The target is a phospholipase/carboxylesterase/thioesterase domain-containing protein from Micrococcaceae. Its binding site consists mostly of loops, which offer both hydrophobic side chains and exposed backbone, bordered by a few helical residues.

Target sequence: MHVRWSHEAPRPETDLVVFLHGFGADENDLFPLGNYFDDRFTIASVQAPKQLPQHFGGYCWFPISTTLEANVGDVRTAIVELDDWVQSVADNYRSVSLLGFSQGMAMATSLMRMRPGAYPAVVGLSGFVIESAELNDLFKDEEFTTSNQPLFWGYDPADPIVAADRIQQTGAWLRPRVNLVEKTYHGIGHGVHPQEISQFLEFLNEHV

The starting design is a helical minibinder of 69 residues: SKELKEAVKELIELYKKGYFKELFSKSPEAEVGLISIKAQLDIAFIYAQNGDDKRVKAVLRSVAETSKQ

Co-folded model of the target and the binder:
């Protein structure tokens, strides 16, 4: 994995937050959010492994069609590969939490489901949850639901990329399964609201 | 449409020249708006190539609203 770090050497007394960018971006897109975090956090912004066609550049966790569908095999490979990397660094830090934007939230929530209790907090920004029966062998959803894991989910109901029915589906899936802090931000579309930053930091400080 | 496809291409060129970075540097709050701009333009380009003008317009409106912050 190619990773941009806030601090090159491990800091075992700090809490790691792993940043997971959206489709078509890279490890630099979310990294400036790290400037709002207290020094007790170490930031790792991960470059997604699949390079998109050269006309715009950027990377994705898994390719999507124009109907926003993904090949289940690509999704499985992405989840397993990211989980392997996270586990390879986790022991160097006091805890590991996740922050995912768009497709990165789909990755973050998948990691939570794979390892209930491994992540004291997860922040999801303008994203969704992957529902596929073909991936259920990766997930421990019964244990995950029982453990009531903390999740912050911030989005705009008018998001032009994550459509209203996808937002509704994600909400219906999350609310009975996680300790959810659900916040709506109007006027950001597929973005991040300035007020959202202080709110997900409050959430992180409560649970990490 | 051909017009929306060209509009998205122009916005991508502006992004490459640092237009959005400069636009969002007015304040710390405005700098948050730079986050996700590349992802939105890339997806708008995909929609434009497939002729999905409605979705292109929705994405471009979102970018425009963010840039007013």
């Amino acid at each position: 994995m190619h990773v941009r770090w806030s601090h090159e050497a491990p800091r075992p007394e700090t809490d790691l937050v792993v940043f997971l960018h959206g489709f078509g971006a890279d490890e630099n897109d979310l990294f400036p959010l790290g400037n709002y975090f207290d020094d007790r956090f170490t930031i790792a912004s991960v470059q997604a492994p699949k390079q998109l066609p050269q006309h715009f550049g950027g990377y994705c966790w898994f390719p999507i069609s124009t109907t926003l569908e993904a090949n289940v095999g690509d999704v499985r490979t992405a989840i397993v590969e990211l989980d392997d990397w996270v586990q390879s660094v986790a022991d160097n830090y006091r805890s590991v939490s996740l922050l995912g934007f768009s497709q990165g939230m789909a990755m973050a929530t998948s990691l939570m489901r794979m390892r209930p209790g491994a992540y004291p907090a997860v922040v999801g920004l303008s994203g969704f949850v992957i529902e596929s029966a073909e991936l259920n062998d990766l997930f421990k959803d019964e244990e995950f639901t029982t453990s009531n894991q903390p999740l912050f989910w911030g989005y705009d109901p008018a998001d032009p990329i994550v459509a209203a029915d996808r937002i509704q589906q994600t909400g219906a899936w999350l609310r009975p399964r996680v300790n959810l802090v659900e916040k709506t931000y109007h006027g950001i579309g597929h973005g991040v609201h300035p007020q959202e930053i202080s709110q997900f930091l409050e959430f992180l400080n409560e649970h990490v | 449409s051909k017009e929306l496809k060209e509009a998205v291409k122009e916005l991508i060129e502006l992004y490459k020249k640092g237009y959005f970075k400069e636009l969002f540097s007015k304040s710390p709050e405005a700098e948050v708006g730079l986050i996700s701009i590349k992802a939105q333009l890339d997806i708008a380009f995909i929609y434009a190539q497939n002729g999905d003008d409605k979705r292109v317009k929705a994405v471009l409106r979102s970018v425009a609203e963010t840039s007013k912050q």

All structures and effects on binding described here are computed, so they are plausible estimates rather than measurements.

The binder's third helix forms most of the starting interface. Its Val32 rests against target Val192, Pro194 and Ile197, while its Ile43 and Ile46 meet target Phe23. The fourth helix lies beside target Pro160.

The first variant combines K38M and V59W and is predicted to impair binding severely. Binder Lys38 originally lies against target Phe56 and hydrogen bonds to the backbone of Gly24, Phe56 and Gly57, while binder Val59 contacts target Pro160 and Ile161. Methionine cannot donate those bonds, and tryptophan may be too large, but the variant has no reliable modelled pose to show which matters.

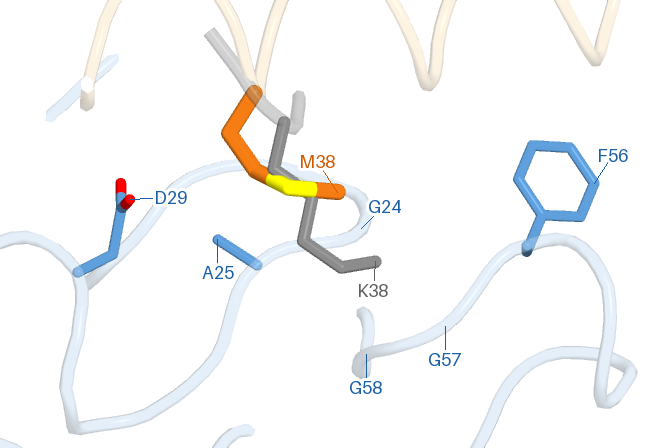
K38M beside target Gly24, Phe56 and Gly57, with the old side chain in gray, the new one in orange and target residues in blue. In every panel, a dashed line is a polar contact in that particular model; some don't hold up in repeat predictions, and the text doesn't count them.

I35E with Y47Q is also predicted to be very damaging. In the starting design, binder Ile35 sits against target Leu30 and Leu33, and binder Tyr47 grazes target Thr66, Leu68 and Ile161. The new contacts are uncertain. Placing a carboxylate against two leucines is a likely cost, though losing the tyrosine ring could contribute.

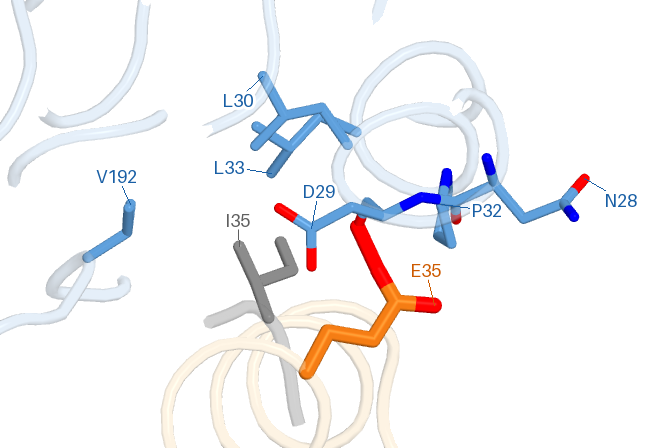
I35E near target Leu30, Leu33 and Val192.

Pairing I35V with K38H is predicted to impair binding, and the binder can no longer be placed with confidence. Valine remains hydrophobic but has less reach toward the target leucines. Histidine is shorter than lysine and mostly uncharged, so it may not sustain the bonds to the target backbone.

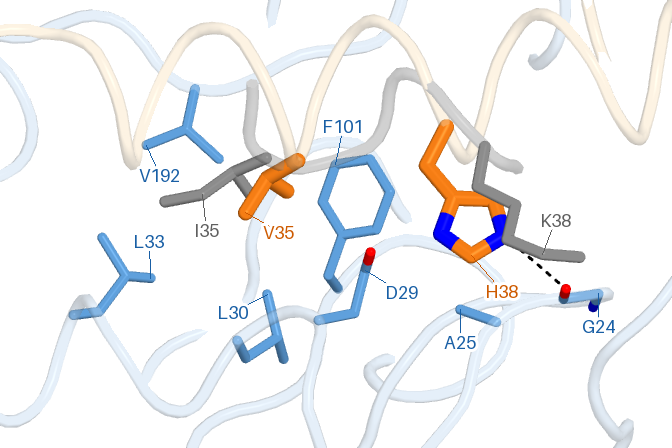
K38H and I35V with target Gly24, Asp29, Leu30 and Leu33.

K38Y alone is predicted to be highly damaging, which shows that this position is sensitive in its own right. No dependable pose emerges, but a rigid aromatic ring is presumably a poor substitute for a flexible chain whose charged tip can reach several target backbone carbonyls.

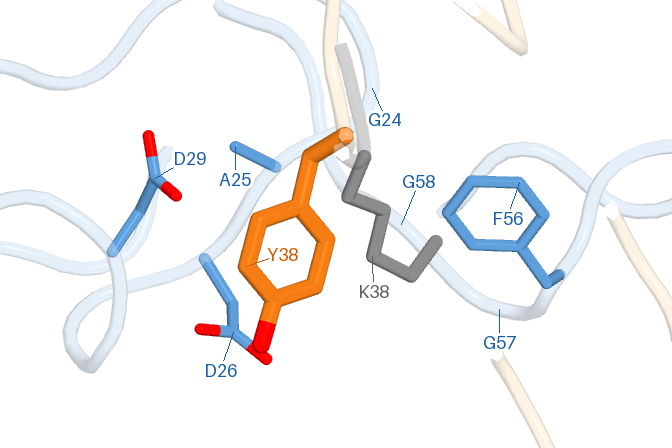
K38Y among target Gly24, Asp29, Phe56 and Gly57.

Replacing two binder residues, Q40E and T66F, is predicted to weaken binding, so the starting design remains the best so far. There, binder Gln40 lies against target His190, and binder Thr66 only brushes target Ile188. The variant's geometry is uncertain, and either a partly buried charge or the added ring could be responsible.

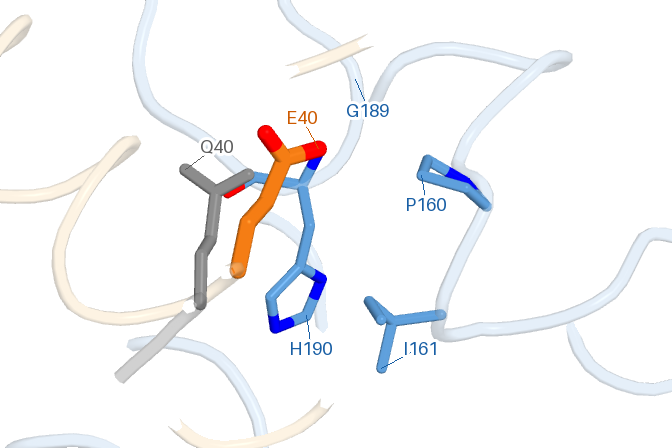
Q40E next to target Pro160, Ile161 and His190.

I43F together with N50Q is predicted to improve binding greatly. Binder Phe43 keeps the isoleucine's contacts with target Phe23 and Ile161 and extends to Ile64 and Leu68, suggesting that the ring fills a hydrophobic recess more completely. Binder Gln50 loses most of the asparagine's contact with target Thr66, while the fourth helix gains contacts with target Gly187 and Ile188. The ring offers a plausible explanation, but neither replacement is tested alone. Both are carried forward.

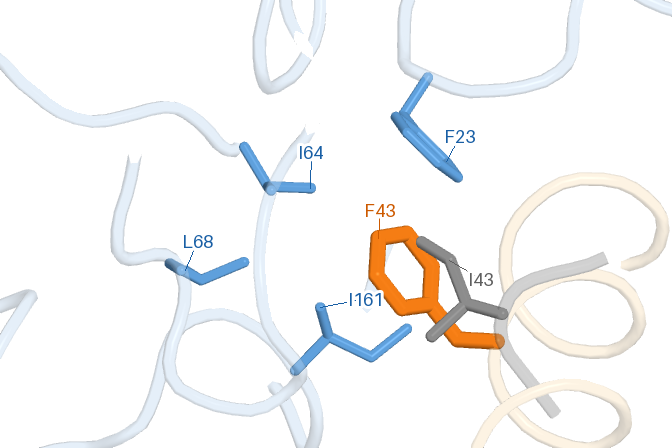
I43F with target Phe23, Ile64, Leu68 and Ile161.

On this new background, D42W with F45L is predicted to be tolerated, without a gain. Binder Asp42 makes only glancing contact here, whereas Trp42 lies against target Gly24 and Phe56 and hydrogen bonds to the Phe56 backbone. Binder position 45 shifts from target His55 to Phe56. Meanwhile, binder Lys38 trades its bond to target Gly24 for a salt bridge with Asp29. These changes may offset one another, and neither replacement is kept.

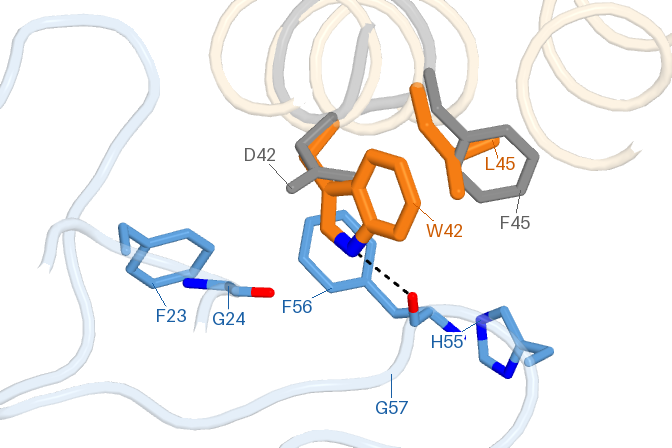
D42W and F45L beside target Gly24, His55 and Phe56.

A58L leaves predicted binding about the same and is not adopted. The binder's leucine settles against target Pro160, which alanine hardly reaches, but more hydrophobic contact with this proline apparently adds little.

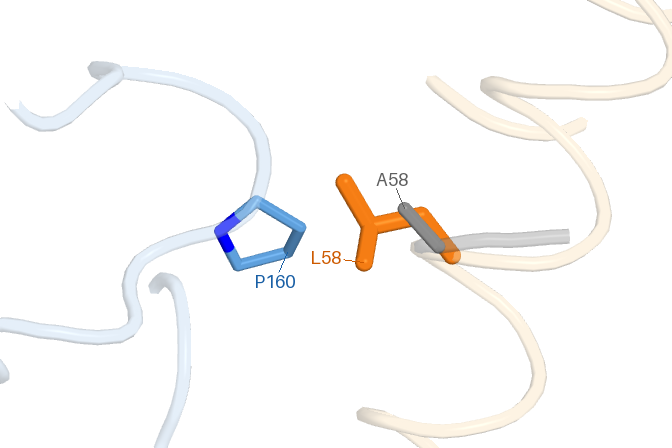
A58L opposite target Pro160.

The combination of I12R and S36G is predicted to be advantageous. In the best design so far, Ile12 on the binder's first helix has no stable target contact, whereas the longer arginine donates a hydrogen bond to the backbone of target His55. Binder Gly36 gives up the serine's bond to the backbone of target Val192 and lightly touches Phe101 and His190. Binder Lys38 also gains backbone bonds to target Phe56 and Gly57. The arginine may anchor that loop, or the glycine may let the helix sit more comfortably. Both replacements are retained.

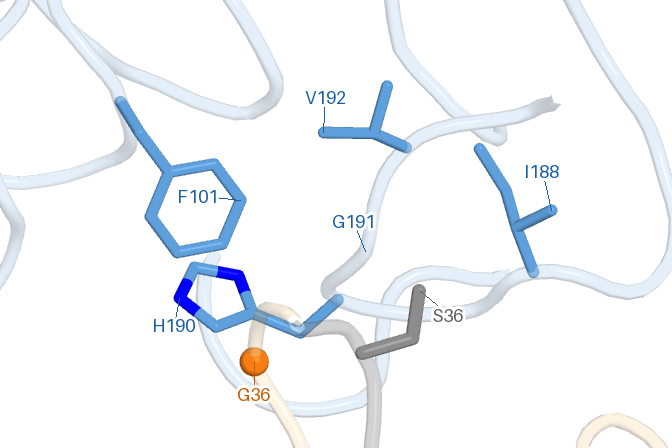
S36G facing target Phe101, His190 and Val192.

Q40Y with the reversion Q50N is predicted to be damaging and is set aside. Binder Tyr40 preserves the glutamine's contacts with target Ile161 and His190, adding contact with Pro160 and a backbone bond to Ile188. Binder Asn50 bonds to the backbone of target Thr66. These gains do not explain the result, although elsewhere binder Phe43 and Tyr47 lose their packing against target Thr66, and binder Lys38 loses its bond to target Phe56.

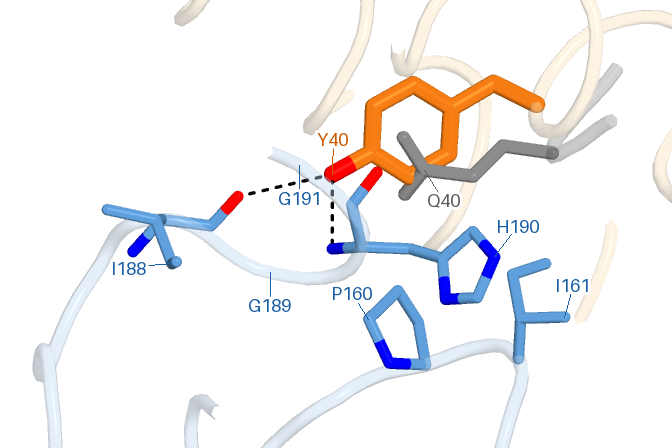
Q40Y among target Pro160, Ile161, Ile188 and His190.

The single replacement G33Y is predicted to improve binding. Binder Gly33 has no persistent contact with the target, whereas tyrosine reaches from the third helix to target Ile188 and Pro194. The ring probably covers hydrophobic surface that glycine leaves unused. Some hydrogen bonds are lost or rearranged, with binder Arg12 switching from target His55 to Phe56. Tyr33 joins the best design so far.

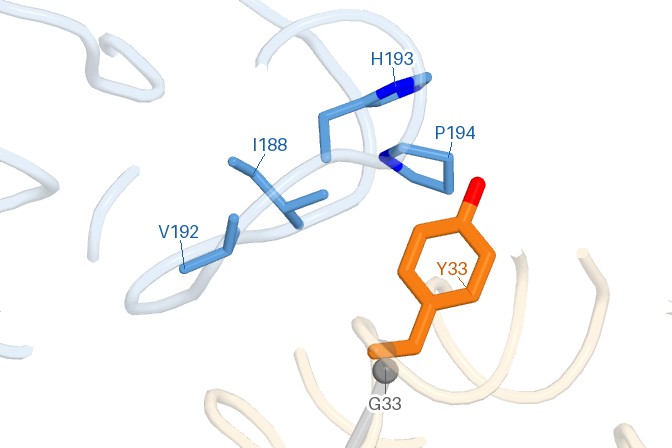
G33Y beside target Ile188, His193 and Pro194.

R55N is predicted to be neutral. Arg55, on the binder's fourth helix, hydrogen bonds to target Thr66, and the shorter asparagine makes no lasting contact. Binder Gln50 picks up a bond to the same threonine, which may compensate. The design keeps Arg55.

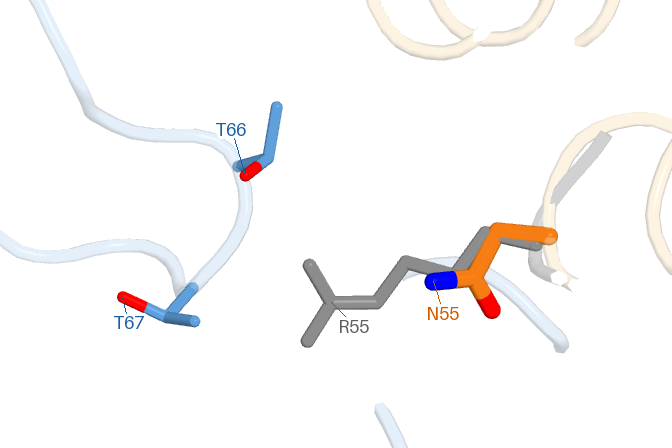
R55N near target Thr66 and Thr67.

With F45N, predicted binding is again essentially unchanged, and the replacement is not carried forward. Binder Phe45 lies against target His55 and Phe56, which asparagine only skims. Together with the earlier leucine variant, this suggests that the ring contributes little at this position.

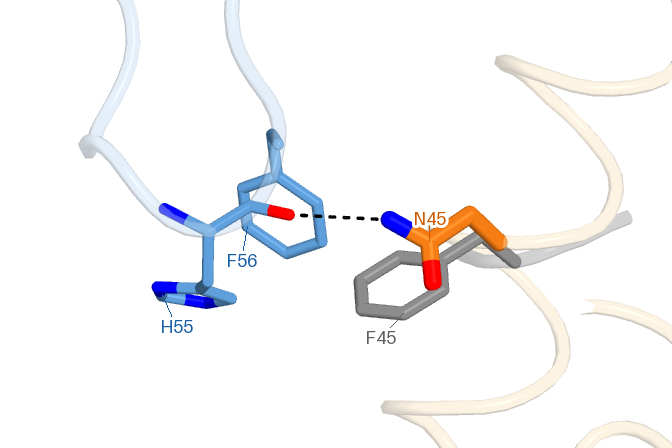
F45N alongside target His55 and Phe56.

G36H with A58F is predicted to impair binding sharply, and neither is kept. Binder Gly36 just touches target His190 and Gly191, while histidine forms backbone bonds to Ile188 and His190. However, binder Tyr33 loses its contact with target Ile188, and binder Gln40 loses both its bond to that residue and its packing against target His190. Binder Phe58 meets target Pro160, as the tolerated leucine does. Crowding by the histidine is therefore a reasonable inference, though an effect of the phenylalanine cannot be excluded.

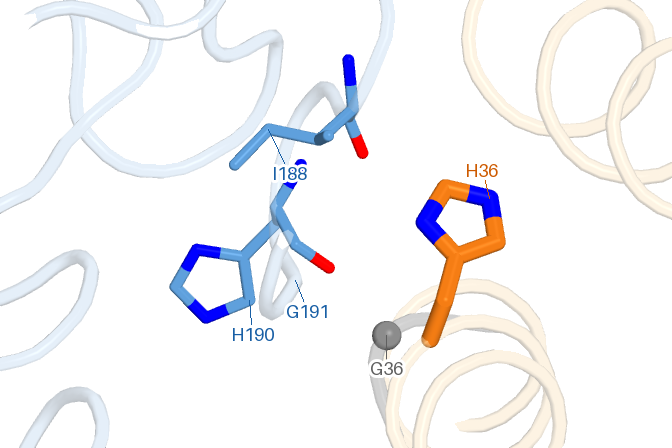
G36H with target Ile188, His190 and Gly191.

Y33F is predicted to be tolerated but brings no advantage, so the tyrosine stays. Binder Phe33 maintains the contacts with target Ile188 and Pro194 and also meets His193. The benefit at this position thus appears to come from the ring, with little need for the hydroxyl.

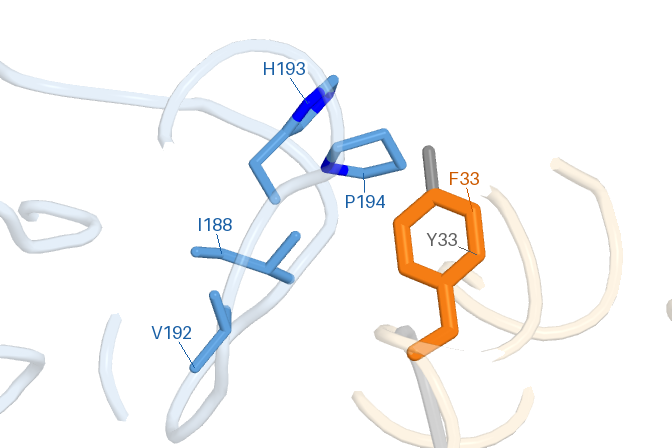
Y33F next to target Ile188, His193 and Pro194.

The best design overall carries I12R, G33Y, S36G, I43F and N50Q. It has a confidently modelled interface and is predicted to bind far better than the starting design.

Final sequence: SKELKEAVKELRELYKKGYFKELFSKSPEAEVYLIGIKAQLDFAFIYAQQGDDKRVKAVLRSVAETSKQ

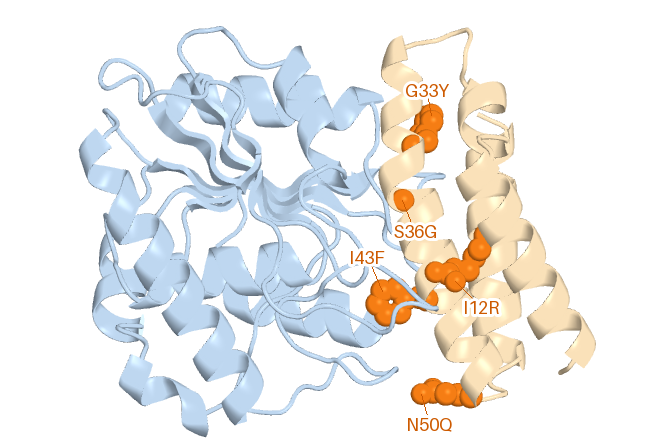
The final complex, with the target in pale blue, the binder in pale orange and the side chains that differ from the start as orange spheres.

Against this target, the predictions favor a binder whose third helix presents a broad hydrophobic face. Binder Val32 and Ile35 cover the patch formed by target Leu30, Leu33, Val192 and Ile197, and an aromatic ring at binder position 33 covers target Ile188 and Pro194. Binder Phe43, favored together with Gln50, fits among target Phe23, Ile64, Leu68 and Ile161. Around this face, the preferred polar residues are flexible hydrogen bond donors that reach the target's loop backbone: Lys38, Gln40 and Arg12, the last introduced along with Gly36.

Binder positions 42, 45 and 55 appear more permissive, and position 58 accepts leucine. The predictions argue against replacing Lys38 and, less directly because the evidence comes from paired replacements, against acidic residues at binder positions 35 and 40 or bulky rings at 36, 40 and 59. Added bulk is favored where it appears to fill open hydrophobic space while leaving the neighboring side chains in place.